Fitting a nanobody to the helices of a winged helix protein

A surface that mixes positive charges with exposed hydrophobic side chains is awkward to bind, because a partner has to cover the greasy parts without stripping water from charges it cannot pair. That was the problem at this helical site on a winged helix DNA-binding protein from an Armatimonadota bacterium.

Target sequence: MSQSPDKMEITGWQLVEGVWGFLNVVFDHACPVLDKHGLHQKSLVLLALLNVADTAQELARLLRTPSSSLSYLLKEMEEKGLIERTIDARDKRKFRFVRTPKGDAAHEAGRDAINAAVAERFAALSDDEQRTLKAALPLLHRLQ

Starting nanobody: EVQLVESGGGLVQAGGSLRLSCVASGITIKNNLMAWYRQPPGNERDWVATILDDIIEYADSVKGRFTVSRDNAKNTLYLQMNSLEPEDTATYYCWDYTNYIWGQGTLVTVSS

Modelled complex:
């Protein structure tokens, strides 16, 4: 395939390293709040994904995790009272998952902690630098 | 409780215009990363446009013809579609990336 003559190549490792490093710093800062609510990174993301999926199969696909790892995660979250399961009325071999009120509160607190951690890191950036990062966000979503 | 509802679709002749609305309830979309997608008959959903604050991006196929806007007082996202072509025929969805919520869709049919 031909490339545009003026297109800048993405430096793959540098991009991955930058994103991964920033993600780790954010979660490290949010960790005390997440721990208080029985959350870690994957469980917080799972709580958010329940807005668009409610079966183990779809959740595993969206989290990009093996079915066995997802089953363990769902069990852990259910034991913590963050989610509950019901039997699918159409297929009694399947379960559907929803957040509990405790899960809703944990989801909100976890998102607030992430937002606060990001805001703290962004405070060192100029308005123009923050705008540059905002402009990249839609592109990152399209690459998924 | 929480939902996005699209409206404004319909049948229009090529070269015509339509304005789609996406009304949010149960959430506020003012600061959210929002998008328009479309699904042509028998195909996958294709990205149309994204809006975050004053940052708006369009797919190449609609650039210059479609305009996204937002009315925060009405909690509503708009898609103004001009110079419509038969290839624009699709069900149009709004998407809230922040809350992971799809609208139910509104059908746009462009006849030759």
């Amino acid at each position: 395939m031909s490339q545009s003559p003026d297109k800048m190549e993405i430096t793959g490792w540098q991009l991955v390293e930058g994103v991964w490093g920033f993600l780790n710093v954010v979660f490290d800062h949010a960790c005390p709040v997440l721990d208080k609510h029985g959350l870690h990174q994957k469980s917080l993301v799972l709580l958010a994904l329940l807005n668009v999926a409610d079966t183990a199969q779809e959740l595993a696909r969206l989290l990009r995790t093996p079915s066995s790892s997802l089953s363990y995660l769902l069990k852990e979250m259910e034991e913590k009272g963050l989610i509950e399961r019901t039997i699918d009325a159409r297929d009694k071999r399947k379960f559907r998952f929803v957040r509990t009120p405790k899960g809703d509160a944990a989801h909100e607190a976890g998102r607030d902690a992430i937002n606060a951690a990001v805001a703290e890191r962004f405070a060192a950036l100029s308005d123009d630098e923050q705008r540059t990062l905002k402009a990249a966000l839609p592109l990152l979503h399209r690459l998924q | 409780e929480v939902q996005l509802v699209e409206s404004g679709g319909g049948l229009v002749q090529a070269g015509g215009s339509l304005r789609l609305s996406c009304v949010a309830s149960g959430i506020t979309i003012k600061n959210n990363l929002m998008a328009w997608y479309r699904q042509p008959p028998g195909n996958e959903r294709d990205w149309v446009a994204t809006i975050l604050d004053d940052i708006i991006e369009y797919a190449d196929s609609v650039k210059g013809r479609f305009t996204v806007s937002r009315d925060n007082a009405k909690n509503t996202l708009y898609l103004q579609m001009n110079s419509l072509e038969p290839e624009d025929t699709a069900t149009y969805y709004c998407w809230d990336y922040t809350n992971y919520i799809w609208g139910q869709g509104t059908l746009v049919t462009v006849s030759s």

Numbering runs sequentially along each chain and follows no antibody scheme. All structures and effects on binding were computed rather than measured, with each verdict resting on how a structure prediction model judged the interface.

At the start, the binder's CDR2 lay along target residues Arg131 to Pro138, CDR1 met Leu137, Pro138 and His141, and CDR3 reached His141, Arg111 and the stretch from Ala48 to Val52. Each round made one swap in the template, meaning the best design so far.

Round 1 put glutamine in place of Asp54 in CDR2, and predicted affinity decreased. The aspartate had formed a salt bridge with the target's Arg131, and the variant could not be placed reliably. Losing the charge pair was the likely cause.

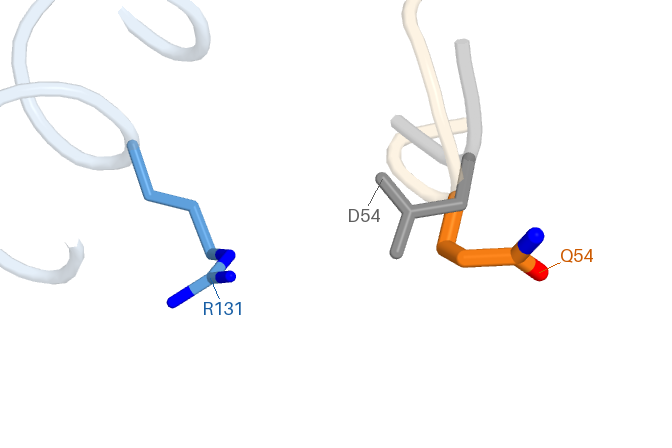
Glutamine (orange) in place of binder Asp54 (gray), with target Arg131 in blue. The close-ups each come from a single predicted structure, whose polar contacts are dashed; the description keeps to bonds found in a majority of the models.

Round 2 tried phenylalanine in place of Tyr97 in CDR3, which left predicted affinity about the same. Either ring rested against the target's His141, so the hydroxyl seemed dispensable. The template kept its tyrosine.

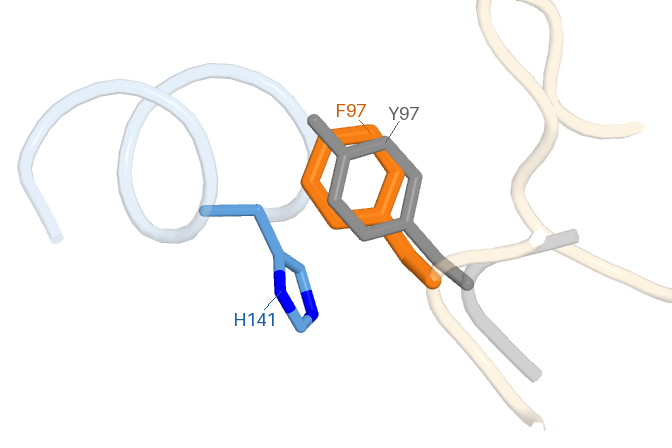
Phenylalanine in place of Tyr97, beside target His141.

In round 3, tyrosine in place of Glu57 in CDR2 was expected to help. The glutamate had made no stable contact, whereas the tyrosine lay against the target's Pro138 and Leu139 and hydrogen-bonded to the backbone of Ala135. The binder's Leu52 also picked up Pro138. A ring with a polar tip apparently suited this patch, and the variant became the template.

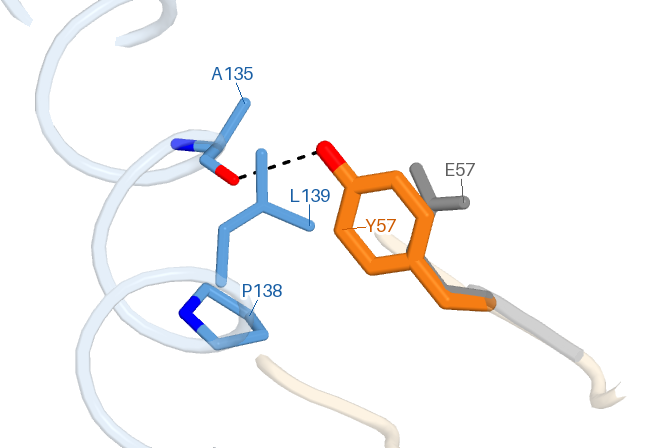
Tyrosine in place of Glu57, with target Ala135, Pro138 and Leu139.

With leucine in place of Tyr100 in CDR3, round 4 saw predicted affinity decrease sharply. The tyrosine had rested on the target's Ala48, and the variant gave no trustworthy binding arrangement. Being hydrophobic was apparently not enough here.

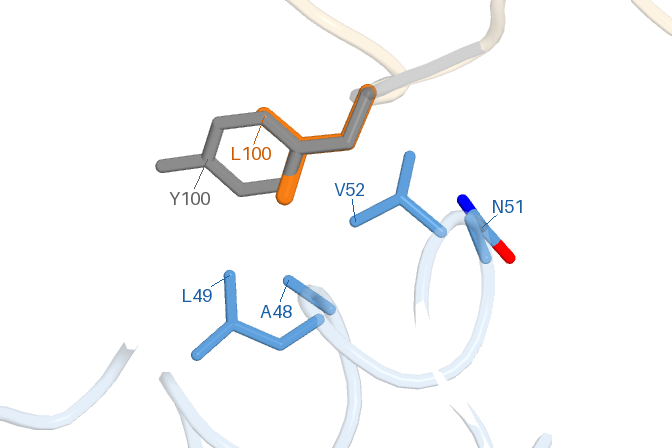
Leucine in place of Tyr100, overlaid on the template's pose, with target Ala48, Leu49, Asn51 and Val52.

Round 5 put aspartate in place of Tyr97, with little change in predicted affinity. The aspartate stayed against the target's His141 and added a hydrogen bond to it, perhaps just repaying the loss of the ring. The swap was not kept.

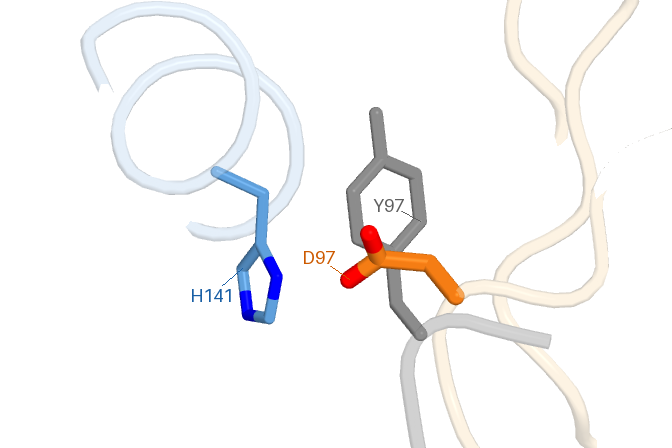
Aspartate in place of Tyr97, beside target His141.

Tyrosine in place of Leu33 in CDR1, in round 6, was expected neither to help nor to hurt. It covered the target's Leu137, Pro138 and His141 as leucine had, and hydrogen-bonded to His141. Meanwhile the binder's Leu52 lost contact with Leu137, which may have offset any gain. Leucine stayed.

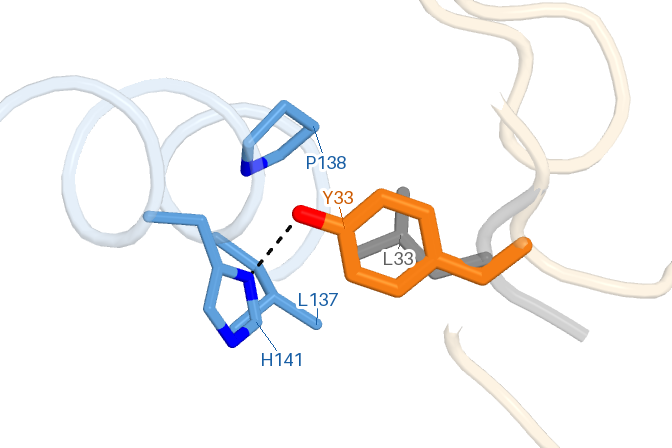
Tyrosine in place of Leu33, with target Leu137, Pro138 and His141.

Round 7 tested aspartate in place of Tyr100, and the decrease in predicted affinity was large. The variant had no dependable pose to inspect, but a short, charged side chain was plausibly a poor substitute for a ring against the target's nonpolar Ala48.

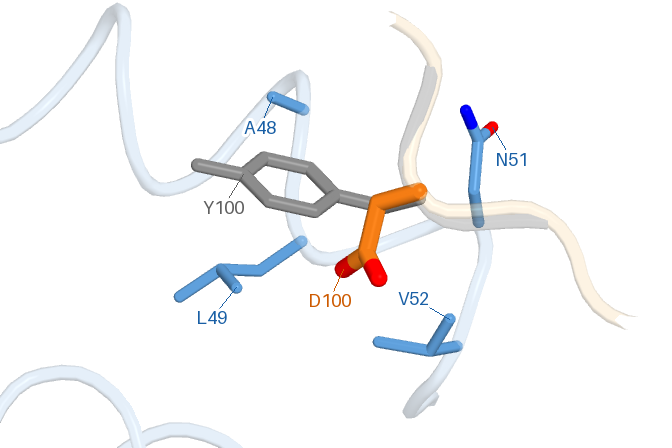
Aspartate in place of Tyr100, overlaid on the template's pose, with target Ala48, Leu49, Asn51 and Val52.

In round 8, asparagine in place of Asp53 in CDR2 was expected to hurt badly. Asp53 had formed a salt bridge with the target's Lys134, and without it the binder's placement became uncertain. Since asparagine is nearly the same size and shape, the result pointed to the charge.

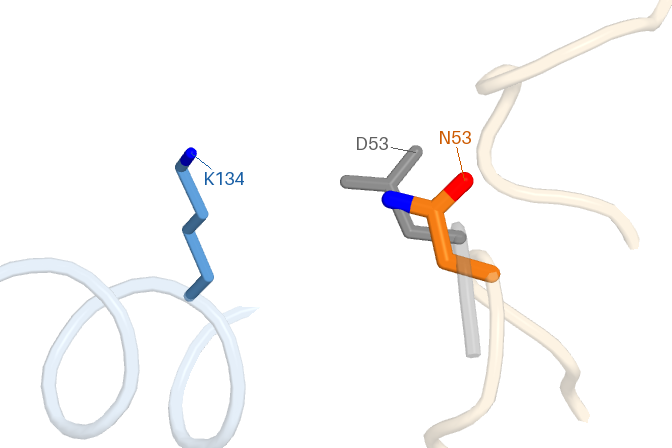
Asparagine in place of Asp53, beside target Lys134.

Round 9 introduced tyrosine in place of Thr98 in CDR3, and predicted affinity increased. The backbone hydrogen bond to the target's Arg111 survived, while the new side chain lay against that arginine and hydrogen-bonded to Asn115. Aromatic rings often pair well with arginine, and these gains seemed to outweigh the binder's Leu52 slipping off target Pro138. Tyr98 joined Tyr57 in the template.

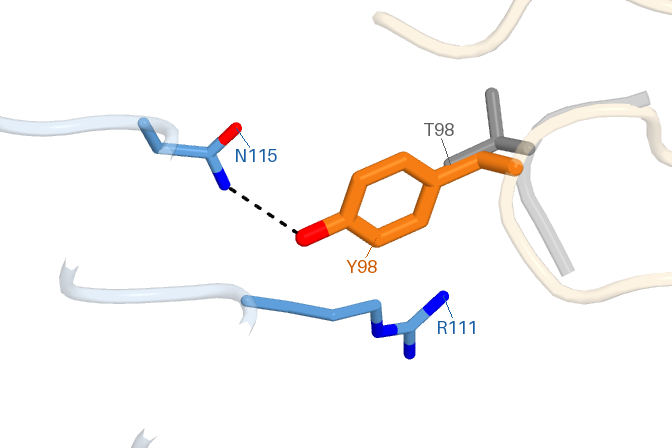
Tyrosine in place of Thr98, with target Arg111 and Asn115.

Asparagine in place of Tyr100 decreased predicted affinity steeply in round 10. In this template the tyrosine covered the target's Ala48 and Leu49, and the variant could not be positioned with confidence. Aliphatic, acidic and neutral polar replacements had now all fared poorly, suggesting a need for the large ring, although the hydroxyl's role was not separated out.

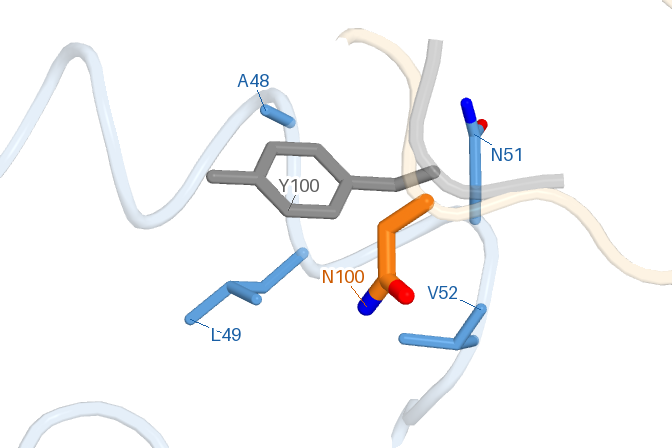
Asparagine in place of Tyr100, overlaid on the template's pose, with target Ala48, Leu49, Asn51 and Val52.

Round 11 put leucine in place of Tyr57, a swap expected to hurt greatly. Leucine still touched the target's Pro138 and Leu139, but it offered neither a flat ring nor the hydrogen bond to the Ala135 backbone.

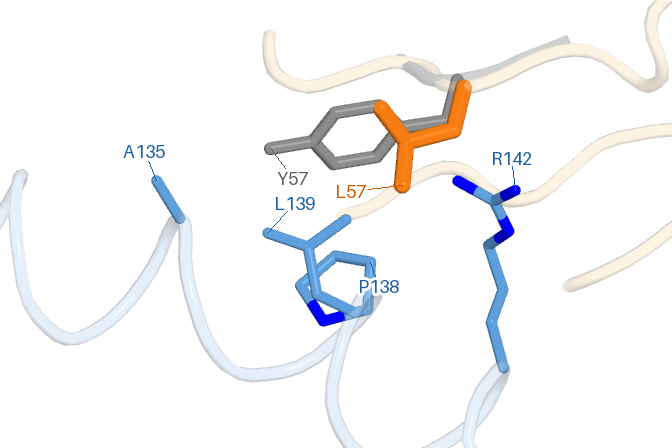
Leucine in place of Tyr57, with target Ala135, Pro138, Leu139 and Arg142.

When round 12 put phenylalanine in place of Tyr57, predicted affinity decreased, though less than with leucine. The ring still met the target's Pro138 and Leu139 but could not bond to Ala135. Together, these rounds suggested that both ring and hydroxyl contributed.

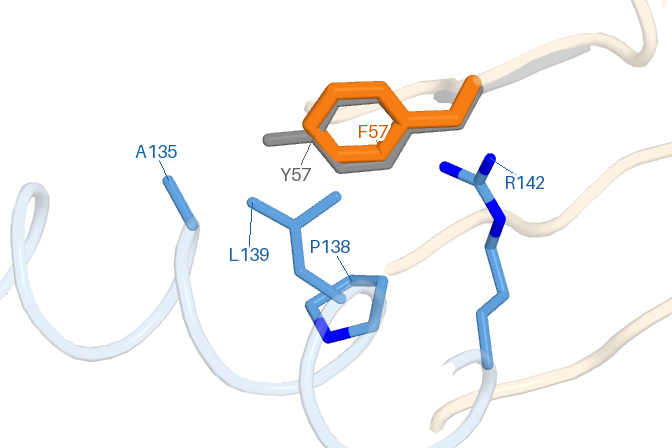
Phenylalanine in place of Tyr57, with target Ala135, Pro138, Leu139 and Arg142.

Valine in place of Thr50 in CDR2, the round 13 swap, was expected to hurt. Threonine had only grazed the target's Pro138, and valine sat more fully against it, so the contacts did not explain the loss.

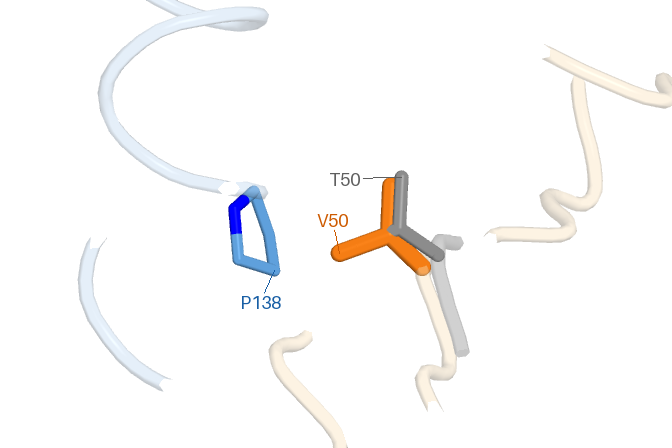
Valine in place of Thr50, beside target Pro138.

Round 14 tried leucine in place of Ile55 in CDR2 and brought a large decrease in predicted affinity. Isoleucine had touched the target's Lys134 and Ala135, but leucine kept only Ala135, and the binder's Tyr100 also lost target Leu49. Moving the side chain's branch point may have shifted how the whole binder sat.

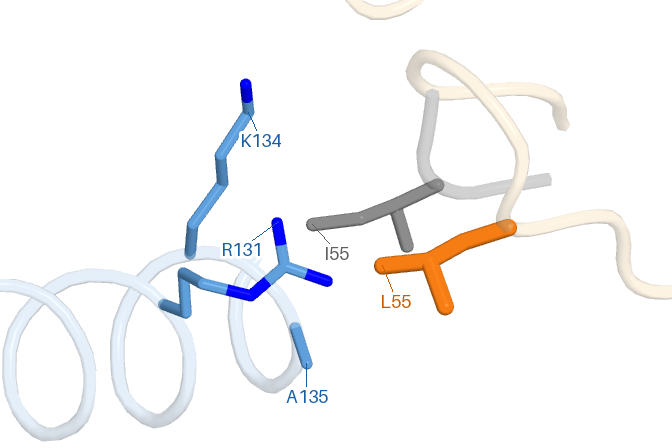
Leucine in place of Ile55, with target Arg131, Lys134 and Ala135.

Round 15 put glutamate in place of Leu33, and predicted affinity increased greatly. Glutamate gave up the target's Leu137, stayed against Pro138 and His141, and hydrogen-bonded to His141. Tyrosine had bonded to that histidine without benefit, so the gain may have come from better geometry or from a negative charge near this basic helix. Glu33 entered the template.

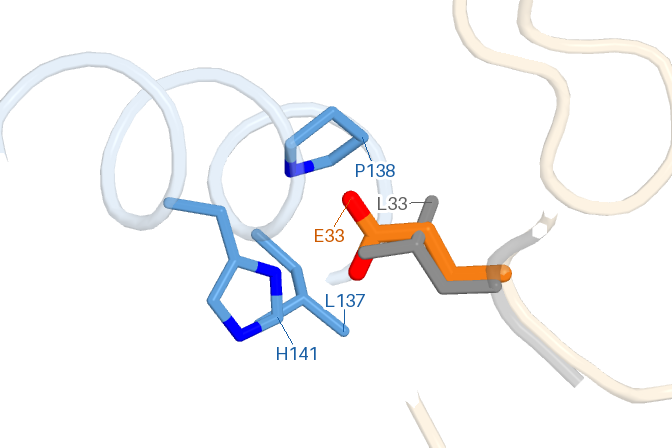
Glutamate in place of Leu33, with target Leu137, Pro138 and His141.

In round 16, methionine in place of Glu33 was expected to hurt. It regained the target's Leu137 but lost the hydrogen bond to His141, and the binder's Asn99 lost its bond to target Arg111. Extra nonpolar contact apparently could not replace the carboxylate, so glutamate stayed.

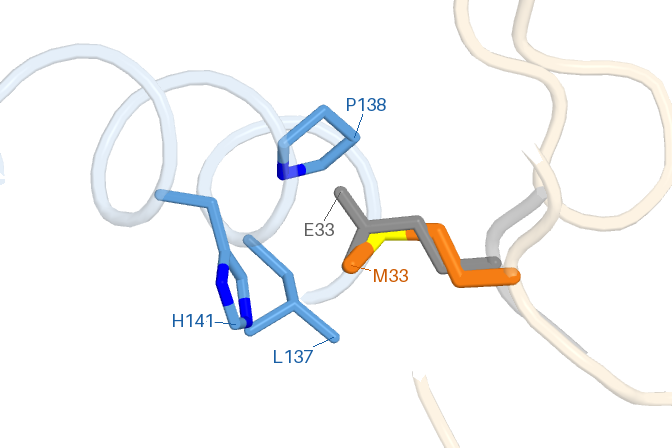
Methionine in place of Glu33, with target Leu137, Pro138 and His141.

The best design was the round 15 template, carrying Glu33, Tyr57 and Tyr98. Its interface was modelled with confidence, and its predicted affinity was far above that of the start.

Final sequence: EVQLVESGGGLVQAGGSLRLSCVASGITIKNNEMAWYRQPPGNERDWVATILDDIIYYADSVKGRFTVSRDNAKNTLYLQMNSLEPEDTATYYCWDYYNYIWGQGTLVTVSS

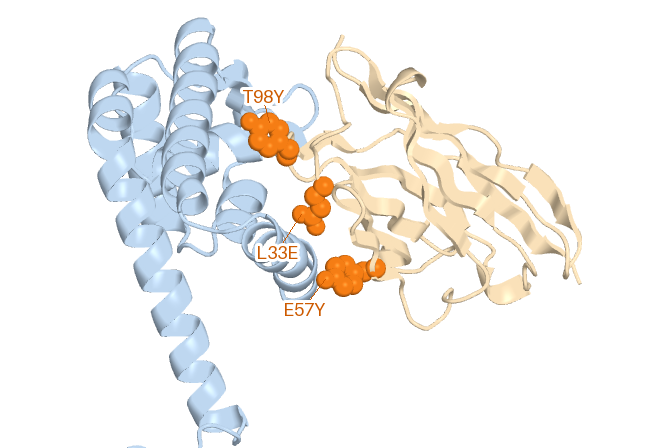
The final complex, with the target pale blue, the binder pale orange and the changed side chains as orange spheres.

The predictions favored acidic binder side chains along the target's basic helix: Asp54 at Arg131, Asp53 at Lys134 and Glu33 at His141. They also favored binder tyrosines, with Tyr57 covering Pro138 and Leu139 while bonding to the Ala135 backbone, Tyr98 meeting Arg111 and Asn115, and Tyr100 lying over Ala48, Leu49 and Val52. Binder position 97 was tolerant, accepting phenylalanine or aspartate.

The changes to avoid, by the same predictions, were neutralizing those acids, shrinking Tyr100, and taking the ring or hydroxyl from Tyr57. Even conservative swaps were costly in CDR2, where isoleucine was favored over leucine at position 55 and threonine over valine at position 50.